# Nanobody edits against a Nostocales serine aminopeptidase S33 domain-containing protein

Target sequence: MNKQRLKKLLIGDFTGKRMIRSFVVIYTLFAVYVYFRADSMIFLPQPSSYEDTKDIIKLKTRENQQISAVYLPNPTAKYTILYVHGNAEDLGHIRATLKKIRDVGFSVFAYDYRGYGTSQGTPTENAAYQDIDTAYNYLGFAE

Starting nanobody, numbered sequentially along the chain: EVQLVESGGGVVQPGGSLRLSCVASRITYKLKAVAWYRQTPGNQRDWLATIFTNDDTLYADSVKGRFTVSRDNAKNTVYLQMNSLRPEDTALYYCRDIPKGYWGQGTLVTVSS

All structures and binding outcomes here are predictions from a modeled interface, not measurements.

## CDR2 and CDR3

The first mutant was Phe52Tyr/Asn54Ser/Arg96Pro. Binder Phe52 lay against target Ile57, Tyr71 and Tyr138, binder Asn54 also met Tyr138, and binder Arg96 hydrogen-bonded to the target backbone at Ala77 and Lys78. The predicted call was reduced binding. No reliable pose emerged, so contacts could not explain the loss.

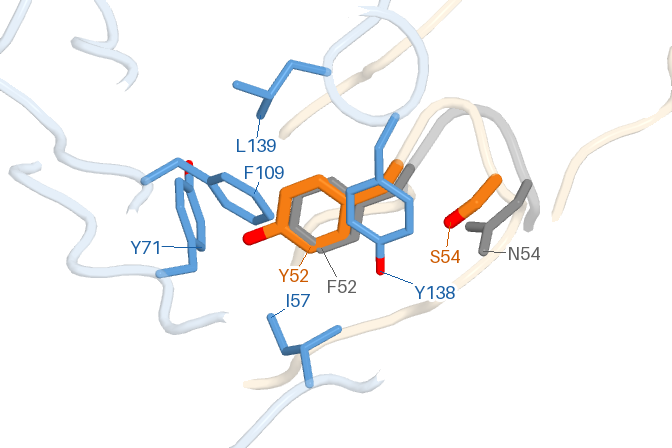
Phe52Tyr and Asn54Ser overlaid on the starting pose near target Tyr71 and Tyr138, with old side chains gray, new ones orange and target residues blue. Each close-up shows one of several predicted models, with close polar atoms joined by dashes; some don't hold up in repeat predictions, and the text doesn't count them.

In Lys32Ile/Phe52Asp/Gly101Val, the binder gave up the same ring, a lysine touching target Gly140 and bonded to the Ala142 backbone, and a glycine grazing target Lys78. The computed verdict was a loss. Placement was uncertain, though aspartate would plausibly be costly to bury among hydrophobic side chains.

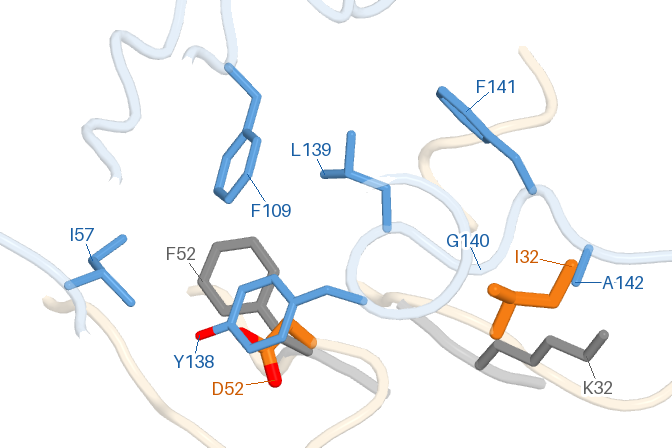
Phe52Asp and Lys32Ile overlaid on the starting pose near target Ile57, Tyr138 and Ala142.

Pro99Ile changed only the CDR3 proline resting on target Gly140 and Phe141. This mutant was predicted to bind less avidly than the starting nanobody, and it had no dependable pose. Isoleucine is also hydrophobic, so proline's shape or its restraint on the loop probably mattered.

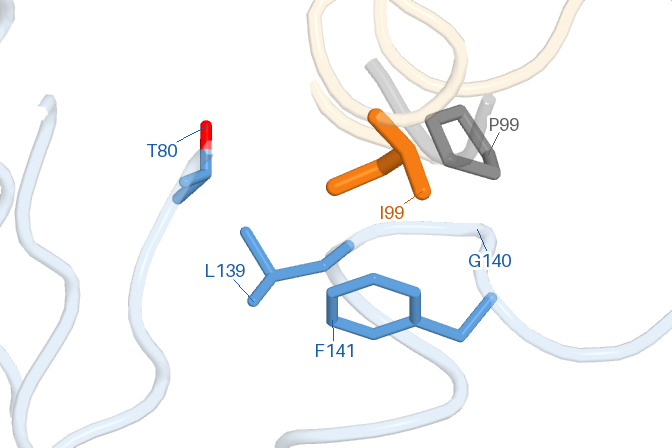
Pro99Ile beside target Gly140 and Phe141.

Thr50Asp/Phe52Ile/Ile98Leu altered two binder residues touching target Tyr71, plus Ile98, which only brushed target Tyr71, Thr80, Leu139 and Phe141. In the model, the target was bound worse than by the starting nanobody. The geometry was unresolved, and either the added charge or the missing ring could have been responsible.

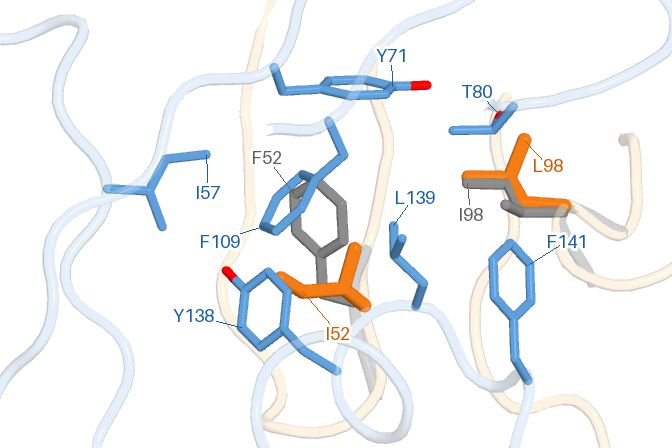
Phe52Ile and Ile98Leu overlaid on the starting pose near target Tyr71, Tyr138 and Phe141.

## The contact at target Lys78

Arg96Phe replaced the binder arginine that leaned on target Lys78 and bonded to the backbone there and at Ala77. It was expected to improve binding greatly, and this mutant became the current lead. Phenylalanine kept the Lys78 contact without either hydrogen bond. A neutral ring may suit the lysine's hydrocarbon stem better than a flexible side chain of like charge.

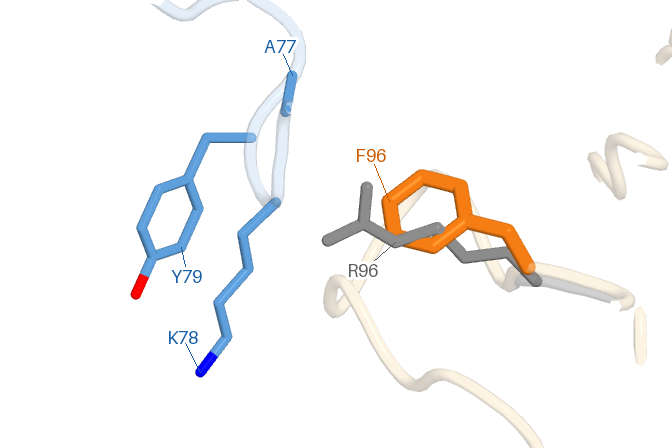
Arg96Phe beside target Ala77, Lys78 and Tyr79.

## The surface around target Tyr71 and Leu139

Ala33Met/Phe52Met/Leu58Met put methionine at three binder positions. Ala33 had touched target Leu139, Leu58 had touched target Tyr71, and Phe52 in the current lead reached target Ile57, Tyr71, Phe109, Tyr138 and Leu139. The predicted effect on binding was strongly unfavorable. With no trustworthy pose, crowding at position 33 and loss of the rigid ring remained only possibilities.

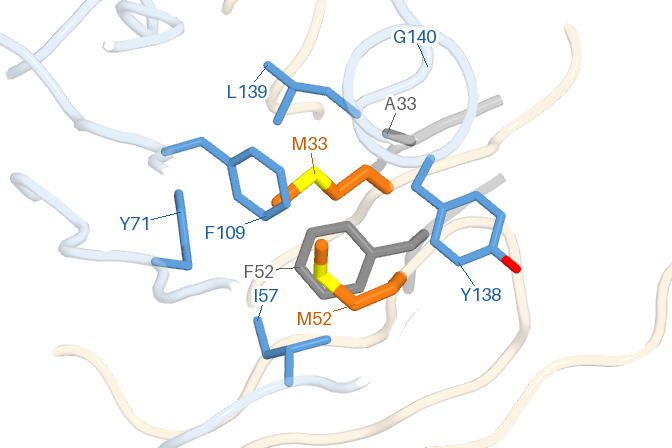
Phe52Met and Ala33Met near target Tyr71, Phe109 and Leu139.

Phe52Ser/Pro99Asn/Gly101Asn placed polar residues where the binder had met that hydrophobic cluster, covered target Gly140 and Phe141, and skimmed target Lys78. The prediction was sharply reduced binding. The complex could not be modeled with confidence, but small polar groups would be unlikely to replace the lost nonpolar packing.

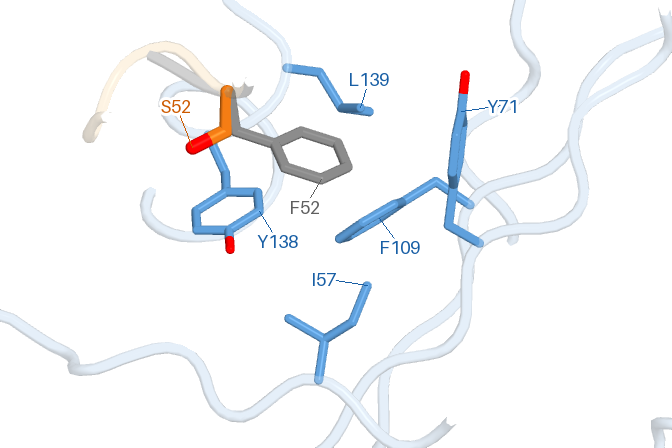
Phe52Ser overlaid on the current lead's pose near target Ile57, Tyr71, Phe109 and Tyr138.

## Target Asn137 to Phe141 and the neighboring CDR3 contacts

Thr53Pro/Phe96Arg/Ile98Leu returned arginine to the Lys78 contact, swapped the loosely engaged isoleucine and replaced binder Thr53, which hydrogen-bonded to the target backbone at Asn137, Tyr138 and Gly140. The modeled verdict was a large loss, without a settled pose. Proline lacks both a hydroxyl and a backbone NH, so it may have disrupted that network, and the arginine also reversed an earlier gain.

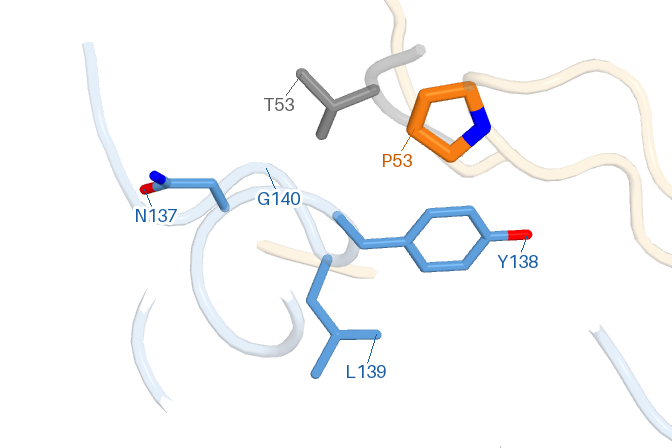
Thr53Pro beside target Asn137, Tyr138 and Gly140.

Thr53Leu/Ile98Phe/Gly101Ser changed the same threonine and two CDR3 residues that scarcely reached the target. The mutant was predicted to bind far less avidly than the current lead. Its contacts could not be assigned, although leucine or phenylalanine may have been too bulky.

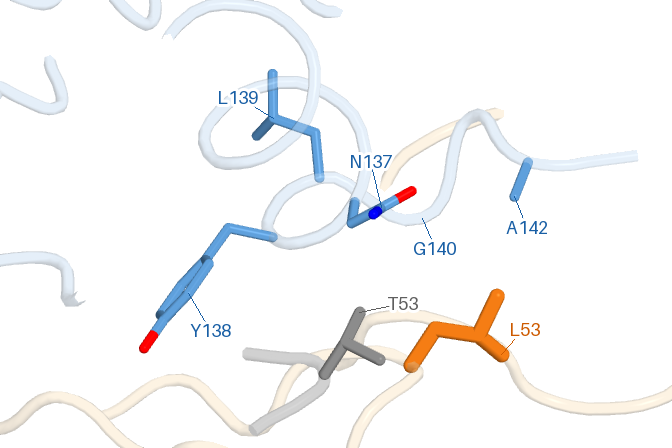
Thr53Leu near target Asn137, Tyr138, Gly140 and Ala142.

Asp56Gly/Phe96Gln/Ile98Tyr replaced a binder aspartate hydrogen-bonded to target Tyr138, the ring on target Lys78, and the isoleucine near target Leu139. After these edits, the target was computed to be bound much worse than by the current lead. No credible pose was available to separate the two surrendered contacts from the extra bulk at position 98.

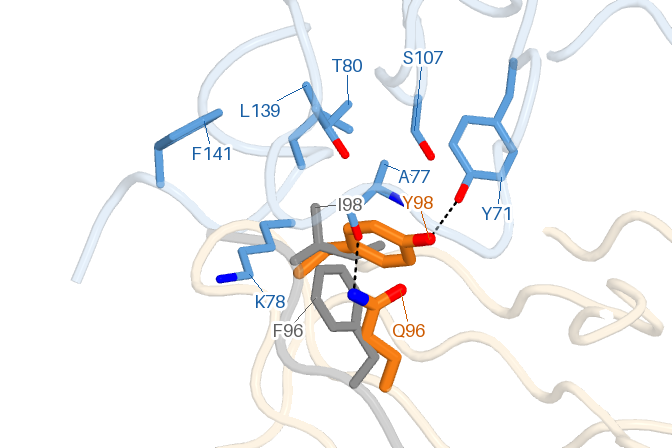
Ile98Tyr and Phe96Gln near target Tyr71, Lys78, Thr80 and Phe141.

Thr53Ala/Asn54Lys/Ile98Leu edited two binder residues lying against target Tyr138, along with the lightly touching isoleucine. It was expected to improve binding, and all three edits joined Phe96 in the current lead. Binder Ala53 kept the backbone-to-backbone bond with Tyr138 but lost threonine's other hydrogen bonds. Binder Lys54 still touched Tyr138, and Leu98 now sat against target Tyr71. Elsewhere, binder Lys64 was no longer close to the target's own Lys54. Closer packing and less repulsion may have outweighed the missing bonds, though no edit was tested alone.

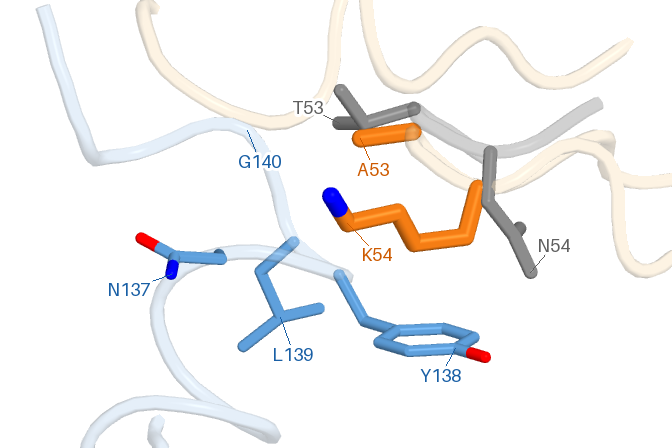
Thr53Ala and Asn54Lys beside target Asn137, Tyr138 and Gly140.

Lys54Gly/Phe96Gln/Pro99Asp changed the binder's contacts with target Tyr138, Lys78 and the Gly140–Phe141 pair, respectively. Its computed effect on binding was highly unfavorable. The pose was indeterminate, but the result agreed with the single edits that had favored Phe96 and Pro99.

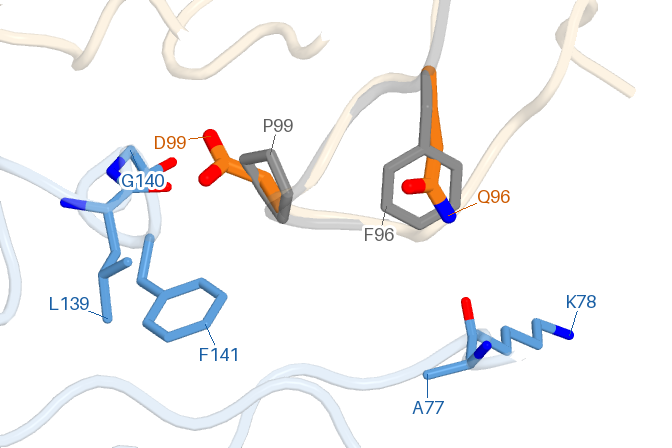
Pro99Asp and Phe96Gln overlaid on the current lead's pose near target Lys78, Gly140 and Phe141.

## CDR2 across target Tyr71 and Tyr138

Phe52Ile/Ala53Leu/Leu58Phe exchanged the binder's ring in the hydrophobic cluster, its alanine on target Tyr138, and its leucine on target Ile57 and Tyr71. The predicted call was much weaker binding. No convincing placement was found, but all three positions stayed nonpolar, which suggested that shape mattered as well as hydrophobicity.

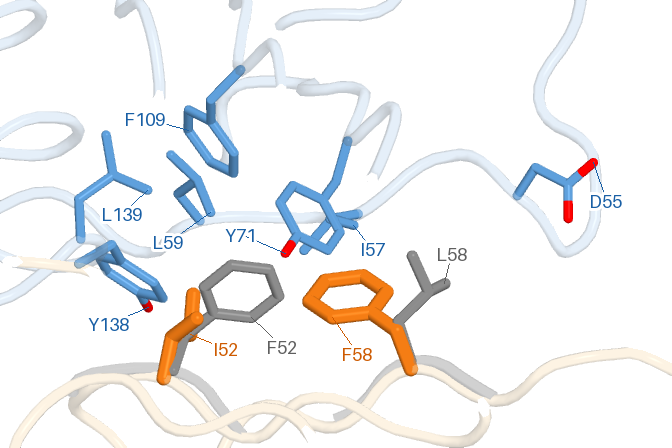
Phe52Ile and Leu58Phe overlaid on the current lead's pose near target Ile57, Tyr71 and Phe109.

Thr50Met/Ala53Thr/Lys54Asn lengthened the binder side chain on target Tyr71 and restored the two original residues against target Tyr138. The computed verdict was a large gain, making this the current lead. Met50 kept the Tyr71 contact, Thr53 regained its bonds to the target backbone, and Asn54 hydrogen-bonded to Tyr138. Binder Leu98 added packing against target Thr80 and Leu139, and framework Gln44 reached target Pro75, while binder Phe52 lost touch with target Tyr71 and Leu139. The gain may have come from combining the restored polar network with fuller nonpolar packing.

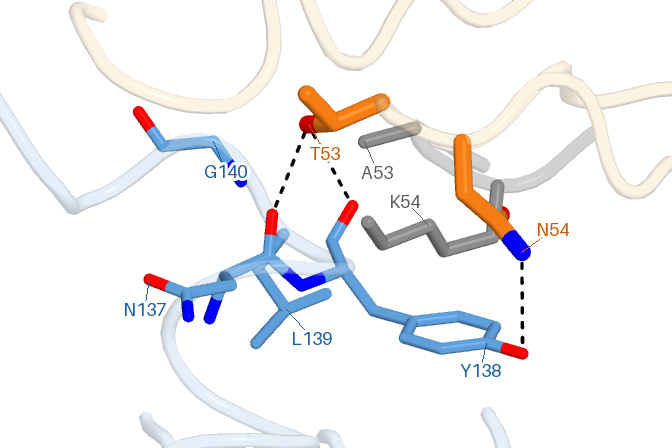
Ala53Thr and Lys54Asn beside target Asn137, Tyr138 and Gly140.

Ala33Val/Met50Ser/Gly101Glu edited the binder's alanine on target Leu139, its methionine on target Tyr71, and its glycine at the edge of target Lys78. This mutant was predicted to bind far less avidly than the current lead, and its pose stayed uncertain. Valine may have crowded Leu139, or serine may have covered Tyr71 poorly. Any attraction between glutamate and Lys78 did not compensate.

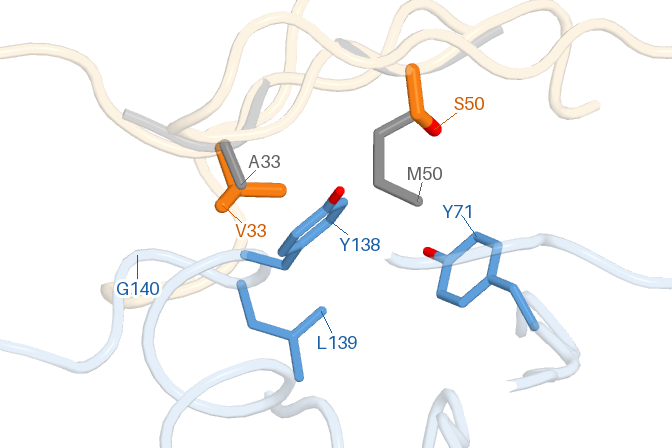
Ala33Val and Met50Ser overlaid on the current lead's pose near target Tyr71 and Leu139.

## The whole interface

The best design carried Thr50Met/Arg96Phe/Ile98Leu. It was predicted to bind far better than the starting nanobody, with a confidently modeled interface.

Final sequence: EVQLVESGGGVVQPGGSLRLSCVASRITYKLKAVAWYRQTPGNQRDWLAMIFTNDDTLYADSVKGRFTVSRDNAKNTVYLQMNSLRPEDTALYYCFDLPKGYWGQGTLVTVSS

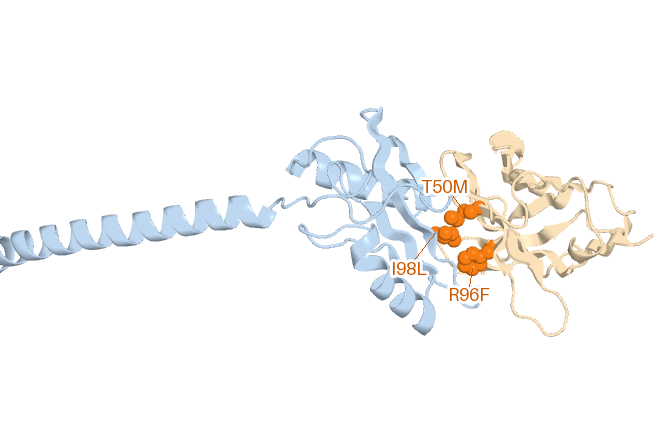
The final complex, with the target pale blue, the binder pale orange and the side chains changed by Thr50Met/Arg96Phe/Ile98Leu as orange spheres.

The predictions favored a well-fitted nonpolar surface on the binder. Phe96 against target Lys78 was the only gain traced to a single edit, and Pro99 on target Gly140 and Phe141 was the only residue whose replacement alone was seen to cause a loss. Evidence from combined edits supported aliphatic Met50, Leu58 and Leu98 around target Tyr71, aromatic Phe52 against target Ile57, Phe109 and Tyr138, and a small Ala33 beside target Leu139.

Alongside this packing, the favored design used compact polar residues: Thr53 bonded to the target backbone, while Asn54 and Asp56 bonded to target Tyr138. Alanine at binder position 53 and lysine at 54 were tolerated in one combination.

The predictions argued against replacing binder Phe52, Phe96 or Pro99, putting leucine or proline at 53, enlarging 33 or 101, placing aspartate or serine at 50, or adding an aromatic ring at 98. Most of these cautions came from mutants with several edits and no reliable pose, so they remained tentative for any one position.